The target is a Gp49 family protein from Pasteurellaceae, and the sequence used here may be one domain of it. The site is a surface of strands bordered by loops and a helix, and the 82-residue starting minibinder meets it with its first and third helices.

Target sequence: MDLLQIDKLTTEYLNRLVMKTDYIHQGMLTICTITLCNGFQVVGTSACISDKNFNEKIGEDIAYKNAFEKLWELEGYLLKQRRYEAAKGAVRLRNGNAAEVVYQSPFGKLLVIEHNGDELPAAHWHNADGSFHKDENHQIIEHELDIVAGLE

Starting binder: SRRRRFSRAVIENALRIFAALVPYGGFEDDEVVDEDDLDPEDEEDMLRQLRALANRIGRLPRDEKRAAVRRISDKMFEFVEQ

Backbone model:
Amino acid sequence: MDLLQIDKLTTEYLNRLVMKTDYIHQGMLTICTITLCNGFQVVGTSACISDKNFNEKIGEDIAYKNAFEKLWELEGYLLKQRRYEAAKGAVRLRNGNAAEVVYQSPFGKLLVIEHNGDELPAAHWHNADGSFHKDENHQIIEHELDIVAGLE
Amino acid sequence: SRRRRFSRAVIENALRIFAALVPYGGFEDDEVVDEDDLDPEDEEDMLRQLRALANRIGRLPRDEKRAAVRRISDKMFEFVEQ
């Protein structure tokens, strides 16, 4: 599954973003820090009301859940932003580069400007479905320039 | 004015080069080409005129630039042979 083409958020997807989890205990307070693969961190806390039956594992689970809820919110915002940009013609290619669909010809082909960060700009003609190559039977031949996100 | 016709491949290749120049052009302004007077005589003349247009529109705000790209591209397909 391509992470850039997720139609909805799932717990499985979000779990793959977690690089590590750390806990700090300060009395009956538990602090969980989740570090994501991109280095960003989210924090969740829990507090036990009674010290007679304090349980570090329960405190950790609650703190983790609270931190994980922030991950849902962050990734929800990102998904919405990606969809907003796609509606403006912004797309991503299989090679990882951002690109922009700027024109559709009378023959249905898409004119795409690739943002590869070099001094020499690149533009390509794509099929209407975003693919770059098809064989004589109109079957997609996978290519590094295929549009893989943002095209509806 | 549609005085000459070109293959679809020629038009598409010229537009690919044109589109690539739009985001990174616009630093030279010594040639004036009006998109309404676009009338290429051969492929070299076509690229010359499209490069001049890319330079002129390259500094426009994004929405105006995209509209200009659309207009110019539509005009170029008027020169396609059957």

Every structure and binding outcome here is a prediction, and none has been measured. Each step edits the current lead, initially the starting binder, and is compared with it.

Step 1 makes L15F and D74N. Binder Leu15 rests against target Trp125, while binder Asp74 touches and hydrogen bonds to target Tyr103. If these edits are made, the binder is predicted to bind much worse, so the current lead stays. The variant has no reliable pose. A rigid ring may fit poorly at 15, or Tyr103 may prefer a charged acceptor, but the two effects cannot be separated.

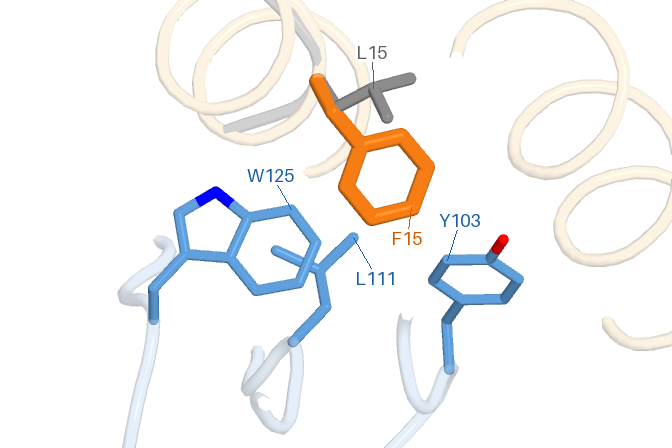
L15F overlaid on the earlier pose, with the old side chain gray, the new one orange and target Tyr103, Leu111 and Trp125 blue. Throughout, dashed lines are the polar contacts of just the one model drawn; the discussion ignores those that don't recur across predictions.

Step 2 tries L15K and F77R. Binder Leu15 touches target Trp125, and binder Phe77 lies among target Tyr103, Ser105, Pro106, Phe107 and Trp125. Provided both edits are present, the binder's hold is expected to loosen sharply, and they are dropped. No dependable pose emerges. The likely cost is placing positive charges, which need water or a partner, against a largely nonpolar patch.

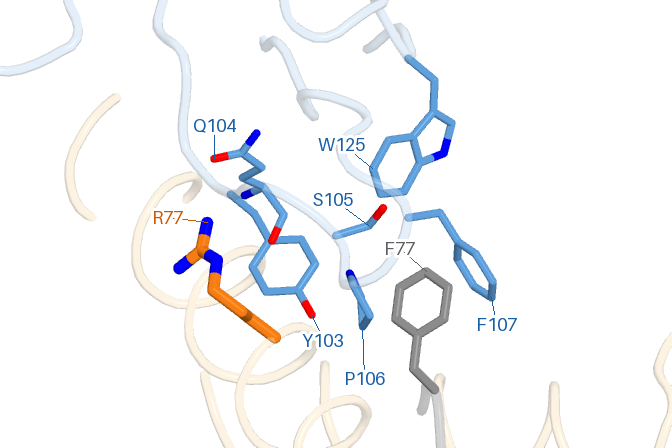
F77R overlaid on the earlier pose, near target Tyr103, Pro106, Phe107 and Trp125.

Step 3 combines A20E and F77W. Binder Ala20 touches target Ala122, and Phe77 occupies the aromatic patch just described. Swapped into the current lead, the pair boosts predicted binding, and both edits carry forward. Glu20 reaches target Ala122 and Ala123 and hydrogen bonds to the Ala123 backbone. Trp77 keeps Ser105, Pro106 and Phe107 and hydrogen bonds to Tyr103, though it loses Trp125. The added reach and polar contacts may explain the gain, which cannot be assigned to either edit alone.

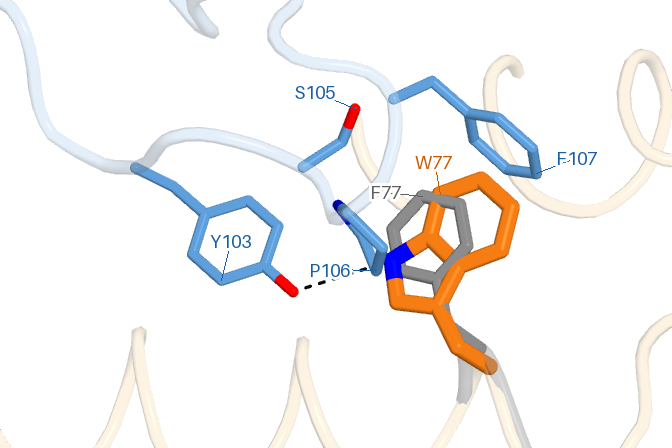
F77W, with the old binder overlaid on the new pose, beside target Tyr103, Ser105, Pro106 and Phe107.

Step 4 makes R16F and P23Q. Binder Arg16 lies against target Ala123, and binder Pro23 only grazes target Leu4 and Pro121. Summary for this pair: a large predicted setback, not kept. Phe16 touches target Ala123 and Trp125, and Gln23 touches Ile113 and Pro121. The pose shifts, and binder Phe27 and Arg59 lose their contacts with target Tyr13. A stiff ring at 16 or an amide against nonpolar residues may fit badly despite the extra contact.

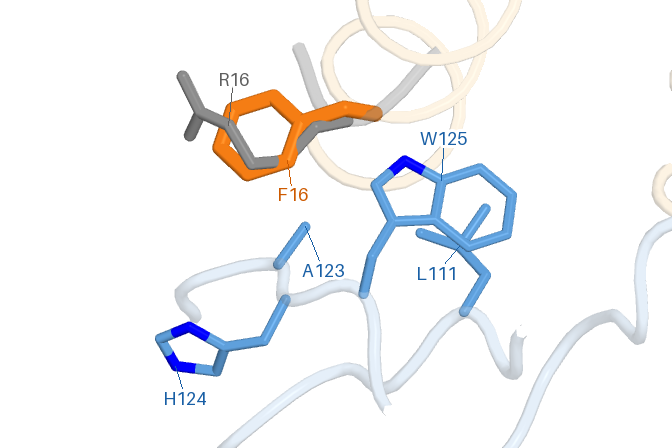
R16F beside target Leu111, Ala123, His124 and Trp125.

Step 5 tries E20M and Y24H. Binder Glu20 touches target Ala122 and Ala123, bonding to the latter's backbone, and binder Tyr24 touches target Pro121. If the binder takes on these edits, its modelled engagement is preserved, and the current lead stands. Met20 keeps only its contact with Ala123, without the hydrogen bond. His24 hydrogen bonds to the target's Arg16 and touches Glu119 and Leu120. Gains at one position may offset losses at the other.

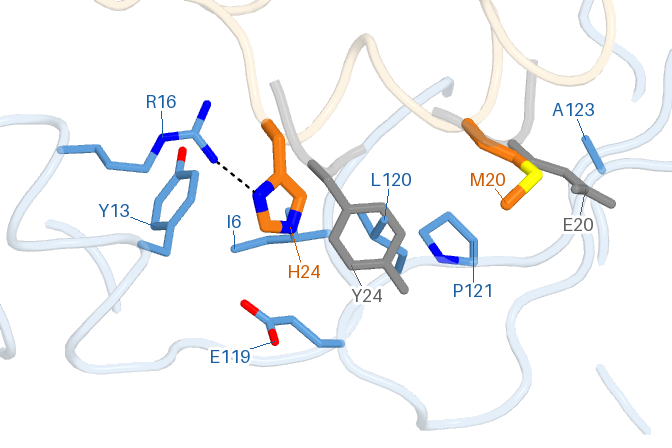
Y24H and E20M near target Arg16, Glu119, Leu120, Pro121 and Ala123.

Step 6 introduces A19F and S73F. Binder Ala19 faces target Leu111 and Ile113, and binder Ser73 touches target Tyr103. If these edits are made, predicted binding is far worse, and neither is retained. Phe19 adds target Met1 and Val102, and Phe73 adds Leu111. However, the pose moves, separating binder Leu15 from target Trp125 and binder Glu20 from target Ala122. Two large rings converging on Leu111 probably crowd a space that small side chains fit.

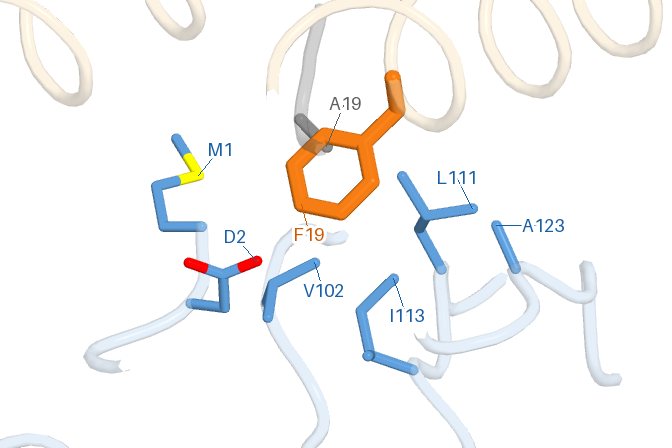
A19F among target Met1, Val102, Leu111 and Ile113.

Step 7 pairs E12V with S73N. Binder Glu12 lies against target Trp125 and makes a backbone hydrogen bond to it, while Ser73 touches target Tyr103. With both edits present, the predicted hold loosens greatly, so the current lead is unchanged. The variant cannot be placed with confidence. Valine is shorter than glutamate and less suited to a helix, and asparagine also favors helices poorly, so either might disturb the fit.

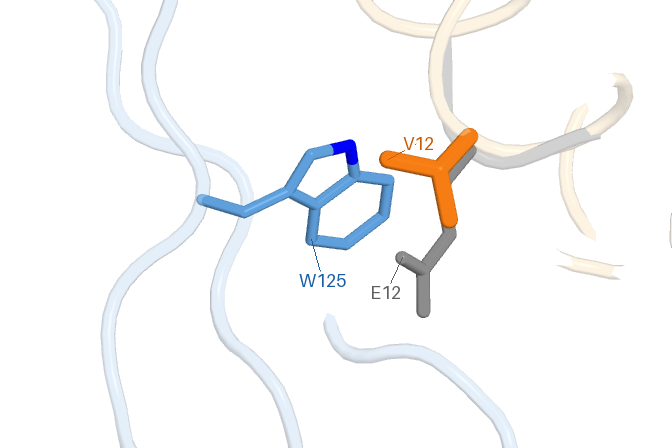
E12V overlaid on the earlier pose, beside target Trp125.

Step 8 makes P23Y and W77F. Binder Pro23 is in slight contact with target Leu4 and Pro121. Binder Trp77 hydrogen bonds to target Tyr103 and touches Ser105, Pro106 and Phe107. Swapped into the current lead, these edits improve predicted binding, and the variant takes over, with Glu20 retained. Tyr23 spans target Val102, Ile113 and Pro121, while Phe77 regains Trp125. The pose shifts, bringing binder Arg16 against target His124 and Trp125 and letting binder Arg66 bond to the backbone of target Glu85.

Tyrosine plausibly covers nonpolar surface that proline left open, and it also restores a backbone NH to the helix, though the credit is shared between the edits. The contacts with target Tyr13 vanish here too, so their loss alone is unlikely to explain step 4.

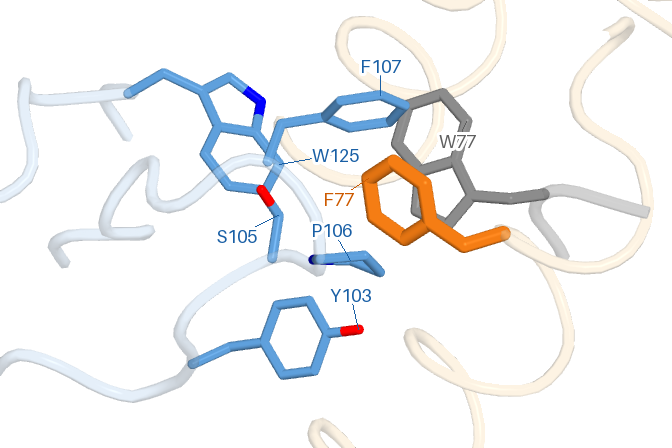
W77F among target Tyr103, Ser105, Pro106, Phe107 and Trp125.

Step 9 tries Y24M and D63E. Binder Tyr24 now rests on target Leu120 and Pro121, and binder Asp63 touches target Arg82. Summary for these edits: a neutral change in predicted binding, not carried forward. Met24 and Glu63 keep the same partners. Methionine apparently supplies enough nonpolar surface in place of the ring, and glutamate preserves the negative charge beside Arg82.

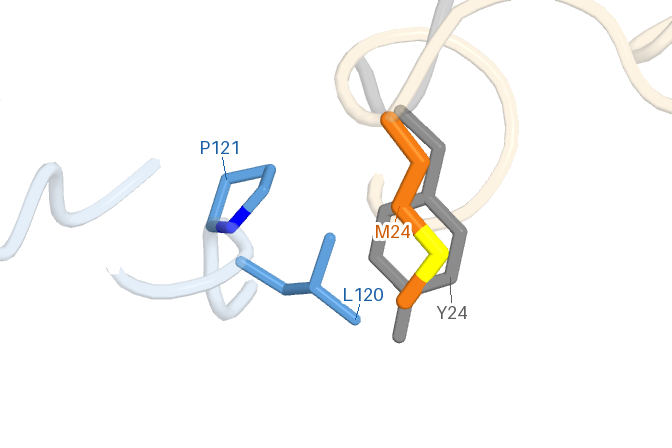
Y24M beside target Leu120 and Pro121.

Step 10 makes L60N and P61V in a binder loop, where neither Leu60 nor Pro61 touches the target consistently. If the binder takes on both, its engagement is expected to be about the same, and the current lead remains. The new residues also lack steady contacts, which probably explains the tolerance. Nearby, binder Asp63 gains a salt bridge with target Lys88, while binder Arg66 loses its bonds to the backbone of target Glu85 and Ala86.

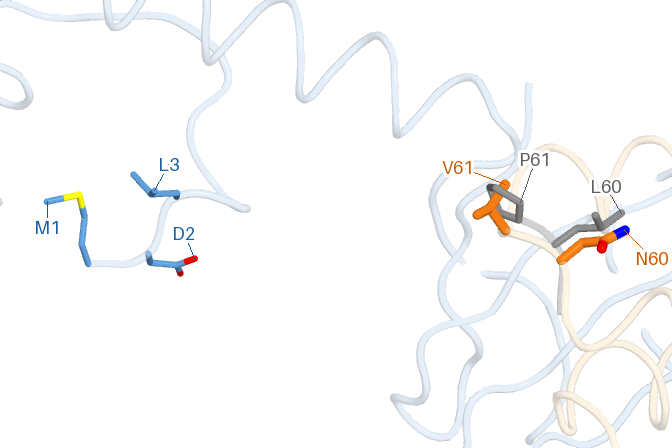
P61V and L60N, shown with target Met1, Asp2 and Leu3.

Step 11 combines V69L and S73M. Binder Val69 just brushes target Val102 and Leu111, and Ser73 touches target Tyr103. If these edits are made, the binder is predicted to bind about equally well, so they are set aside. Leu69 settles against Val102, and Met73 reaches both Tyr103 and Leu111. Binder Arg66 again loses its bonds to target Glu85 and Ala86, perhaps cancelling any benefit. Position 73 can evidently accept a longer side chain, possibly because methionine is flexible.

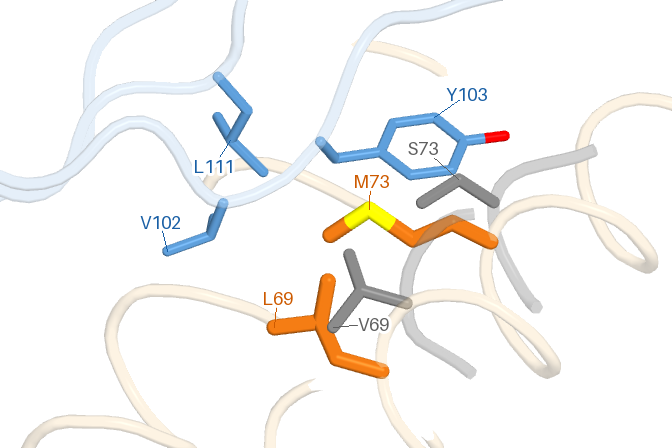
S73M and V69L beside target Val102, Tyr103 and Leu111.

Step 12 tries L15K and E20N. Binder Leu15 lightly touches target Leu111 and Trp125, and Glu20 sits against target Ala122 and Ala123 with its bond to the backbone. Provided both edits are present, the modelled hold weakens severely, and they are discarded. No trustworthy pose is found. This echoes step 2 and suggests that lysine suits these nonpolar surroundings poorly, although the shorter Asn20 may contribute.

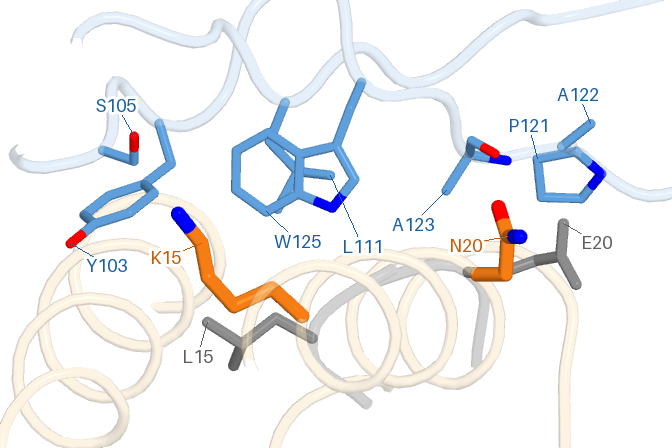
E20N and L15K overlaid on the earlier pose, near target Leu111, Ala122, Ala123 and Trp125.

Step 13 makes E12Q and E20D. Binder Glu12 touches and bonds to target Trp125, while Glu20 spans target Ala122 and Ala123. Swapped into the current lead, the pair greatly impairs predicted binding and is not kept. Gln12 preserves the Trp125 contacts, and Asp20 still bonds to the Ala123 backbone but loses Ala122. Binder Arg16 also leaves target His124. These small differences do not explain so large a drop, though lost charge at 12 or aspartate's weaker helix preference could matter.

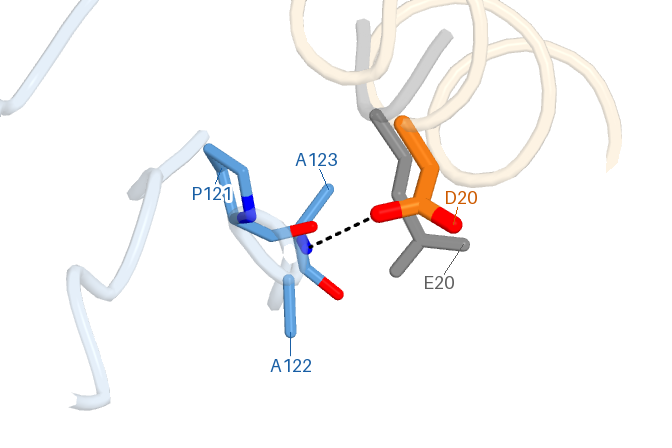
E20D beside target Pro121, Ala122 and Ala123.

Step 14 pairs E20Q with F77M. Binder Glu20 contacts target Ala122 and Ala123, and Phe77 sits among target Tyr103, Ser105, Pro106, Phe107 and Trp125. Summary for the pair: predicted to be neutral, leaving the current lead in place. Gln20 keeps Ala122 and the bond to the Ala123 backbone, so charge seems dispensable here. Met77 touches only Tyr103 and Pro106, but binder Val80 now meets target Phe107 and may compensate.

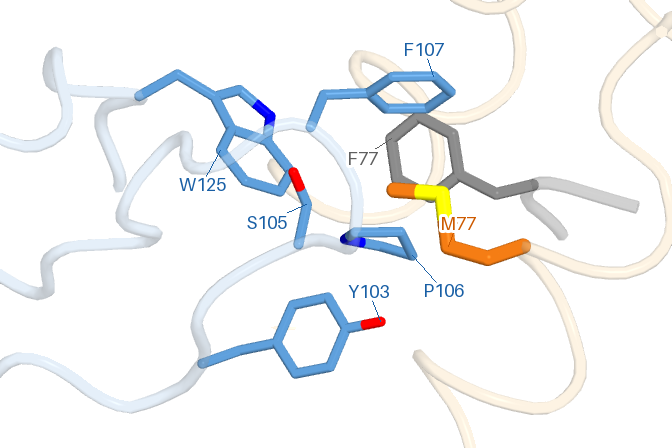
F77M among target Tyr103, Ser105, Pro106, Phe107 and Trp125.

Step 15 introduces Y24R and L60M. Binder Tyr24 lies on target Leu120 and Pro121, and Leu60 has no lasting target contact. If the binder takes on these edits, its predicted engagement is essentially unchanged, and they go no further. Arg24 keeps both partners and bonds to the Pro121 backbone, while binder Tyr23 loses Pro121. Met60 makes no steady contact. Arginine's long carbon stem can probably stand in for the ring.

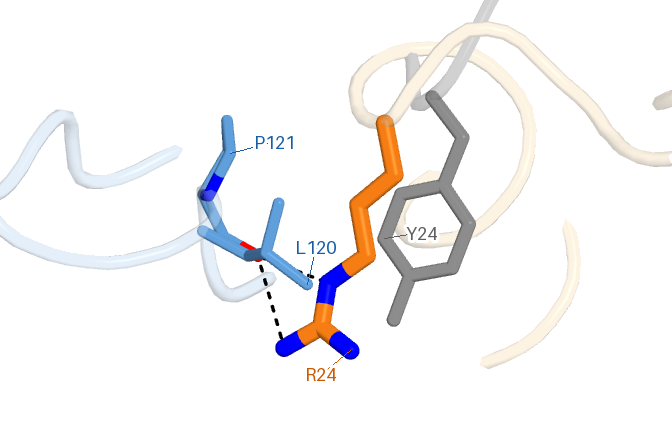
Y24R beside target Leu120 and Pro121.

Step 16 makes Y23F and S73V. Binder Tyr23 covers target Val102, Ile113 and Pro121, and Ser73 touches target Tyr103. If these edits are made, the binder is expected to bind far worse, so the current lead stays. Phe23 loses Pro121, while Val73 keeps Tyr103. Binder Arg66 loses target Val102 and its bonds to Glu85 and Ala86. Similar losses were tolerated in other steps, so the contacts leave the drop unexplained. The missing hydroxyls or valine's branching close to the backbone could be responsible.

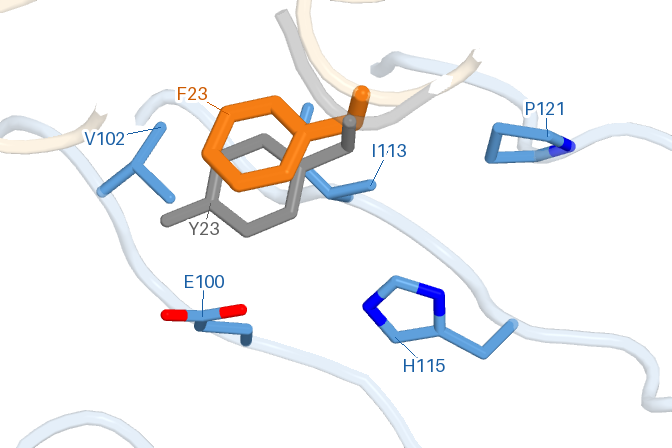
Y23F near target Glu100, Val102, Ile113, His115 and Pro121.

The best design overall comes from step 8 and differs from the start by A20E and P23Y, with Phe77 restored. It is predicted to bind far better than the starting binder, through a confidently modelled interface.

Final binder: SRRRRFSRAVIENALRIFAELVYYGGFEDDEVVDEDDLDPEDEEDMLRQLRALANRIGRLPRDEKRAAVRRISDKMFEFVEQ

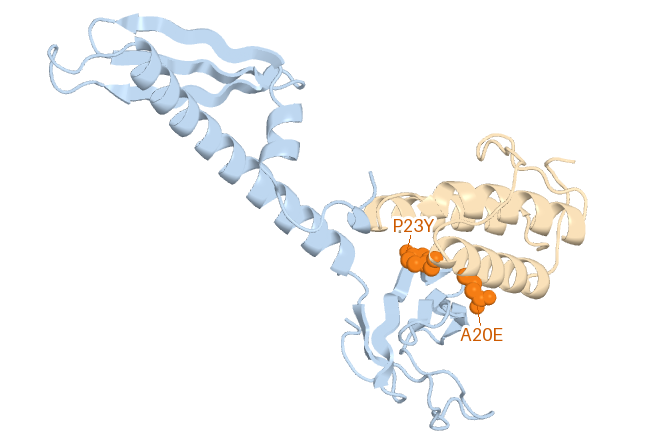
The final complex, with the target pale blue, the binder pale orange and side chains that differ from the start as orange spheres.

For this target, the predictions favor a first helix that covers nonpolar strand surface, with binder Tyr23 across target Val102, Ile113 and Pro121, and a small Ala19 against target Leu111. Binder Glu12, Leu15 and Arg16 are best kept around target Trp125. Position 20 suits a long side chain such as glutamate or glutamine, which can reach the backbone of target Ala123.

On the third helix, they favor a nonpolar residue at 77, with phenylalanine covering the patch formed by target Tyr103, Pro106, Phe107 and Trp125. Binder Asp74 supplies hydrogen bonding to Tyr103, with serine or methionine beside it at 73. Binder Arg62 and Arg66 form salt bridges with target Glu100, though neither was varied. Position 24 and loop positions 60 and 61 appear permissive.

The predictions disfavor positive charge at 15 or 77, phenylalanine at 15, 16 or 19, short aspartate or asparagine at 20, and phenylalanine, asparagine or valine at 73. Even the mild-looking E12Q, Y23F and D74N appear in variants predicted to bind much worse. Because all edits came in pairs, each warning remains an inference about the individual residue.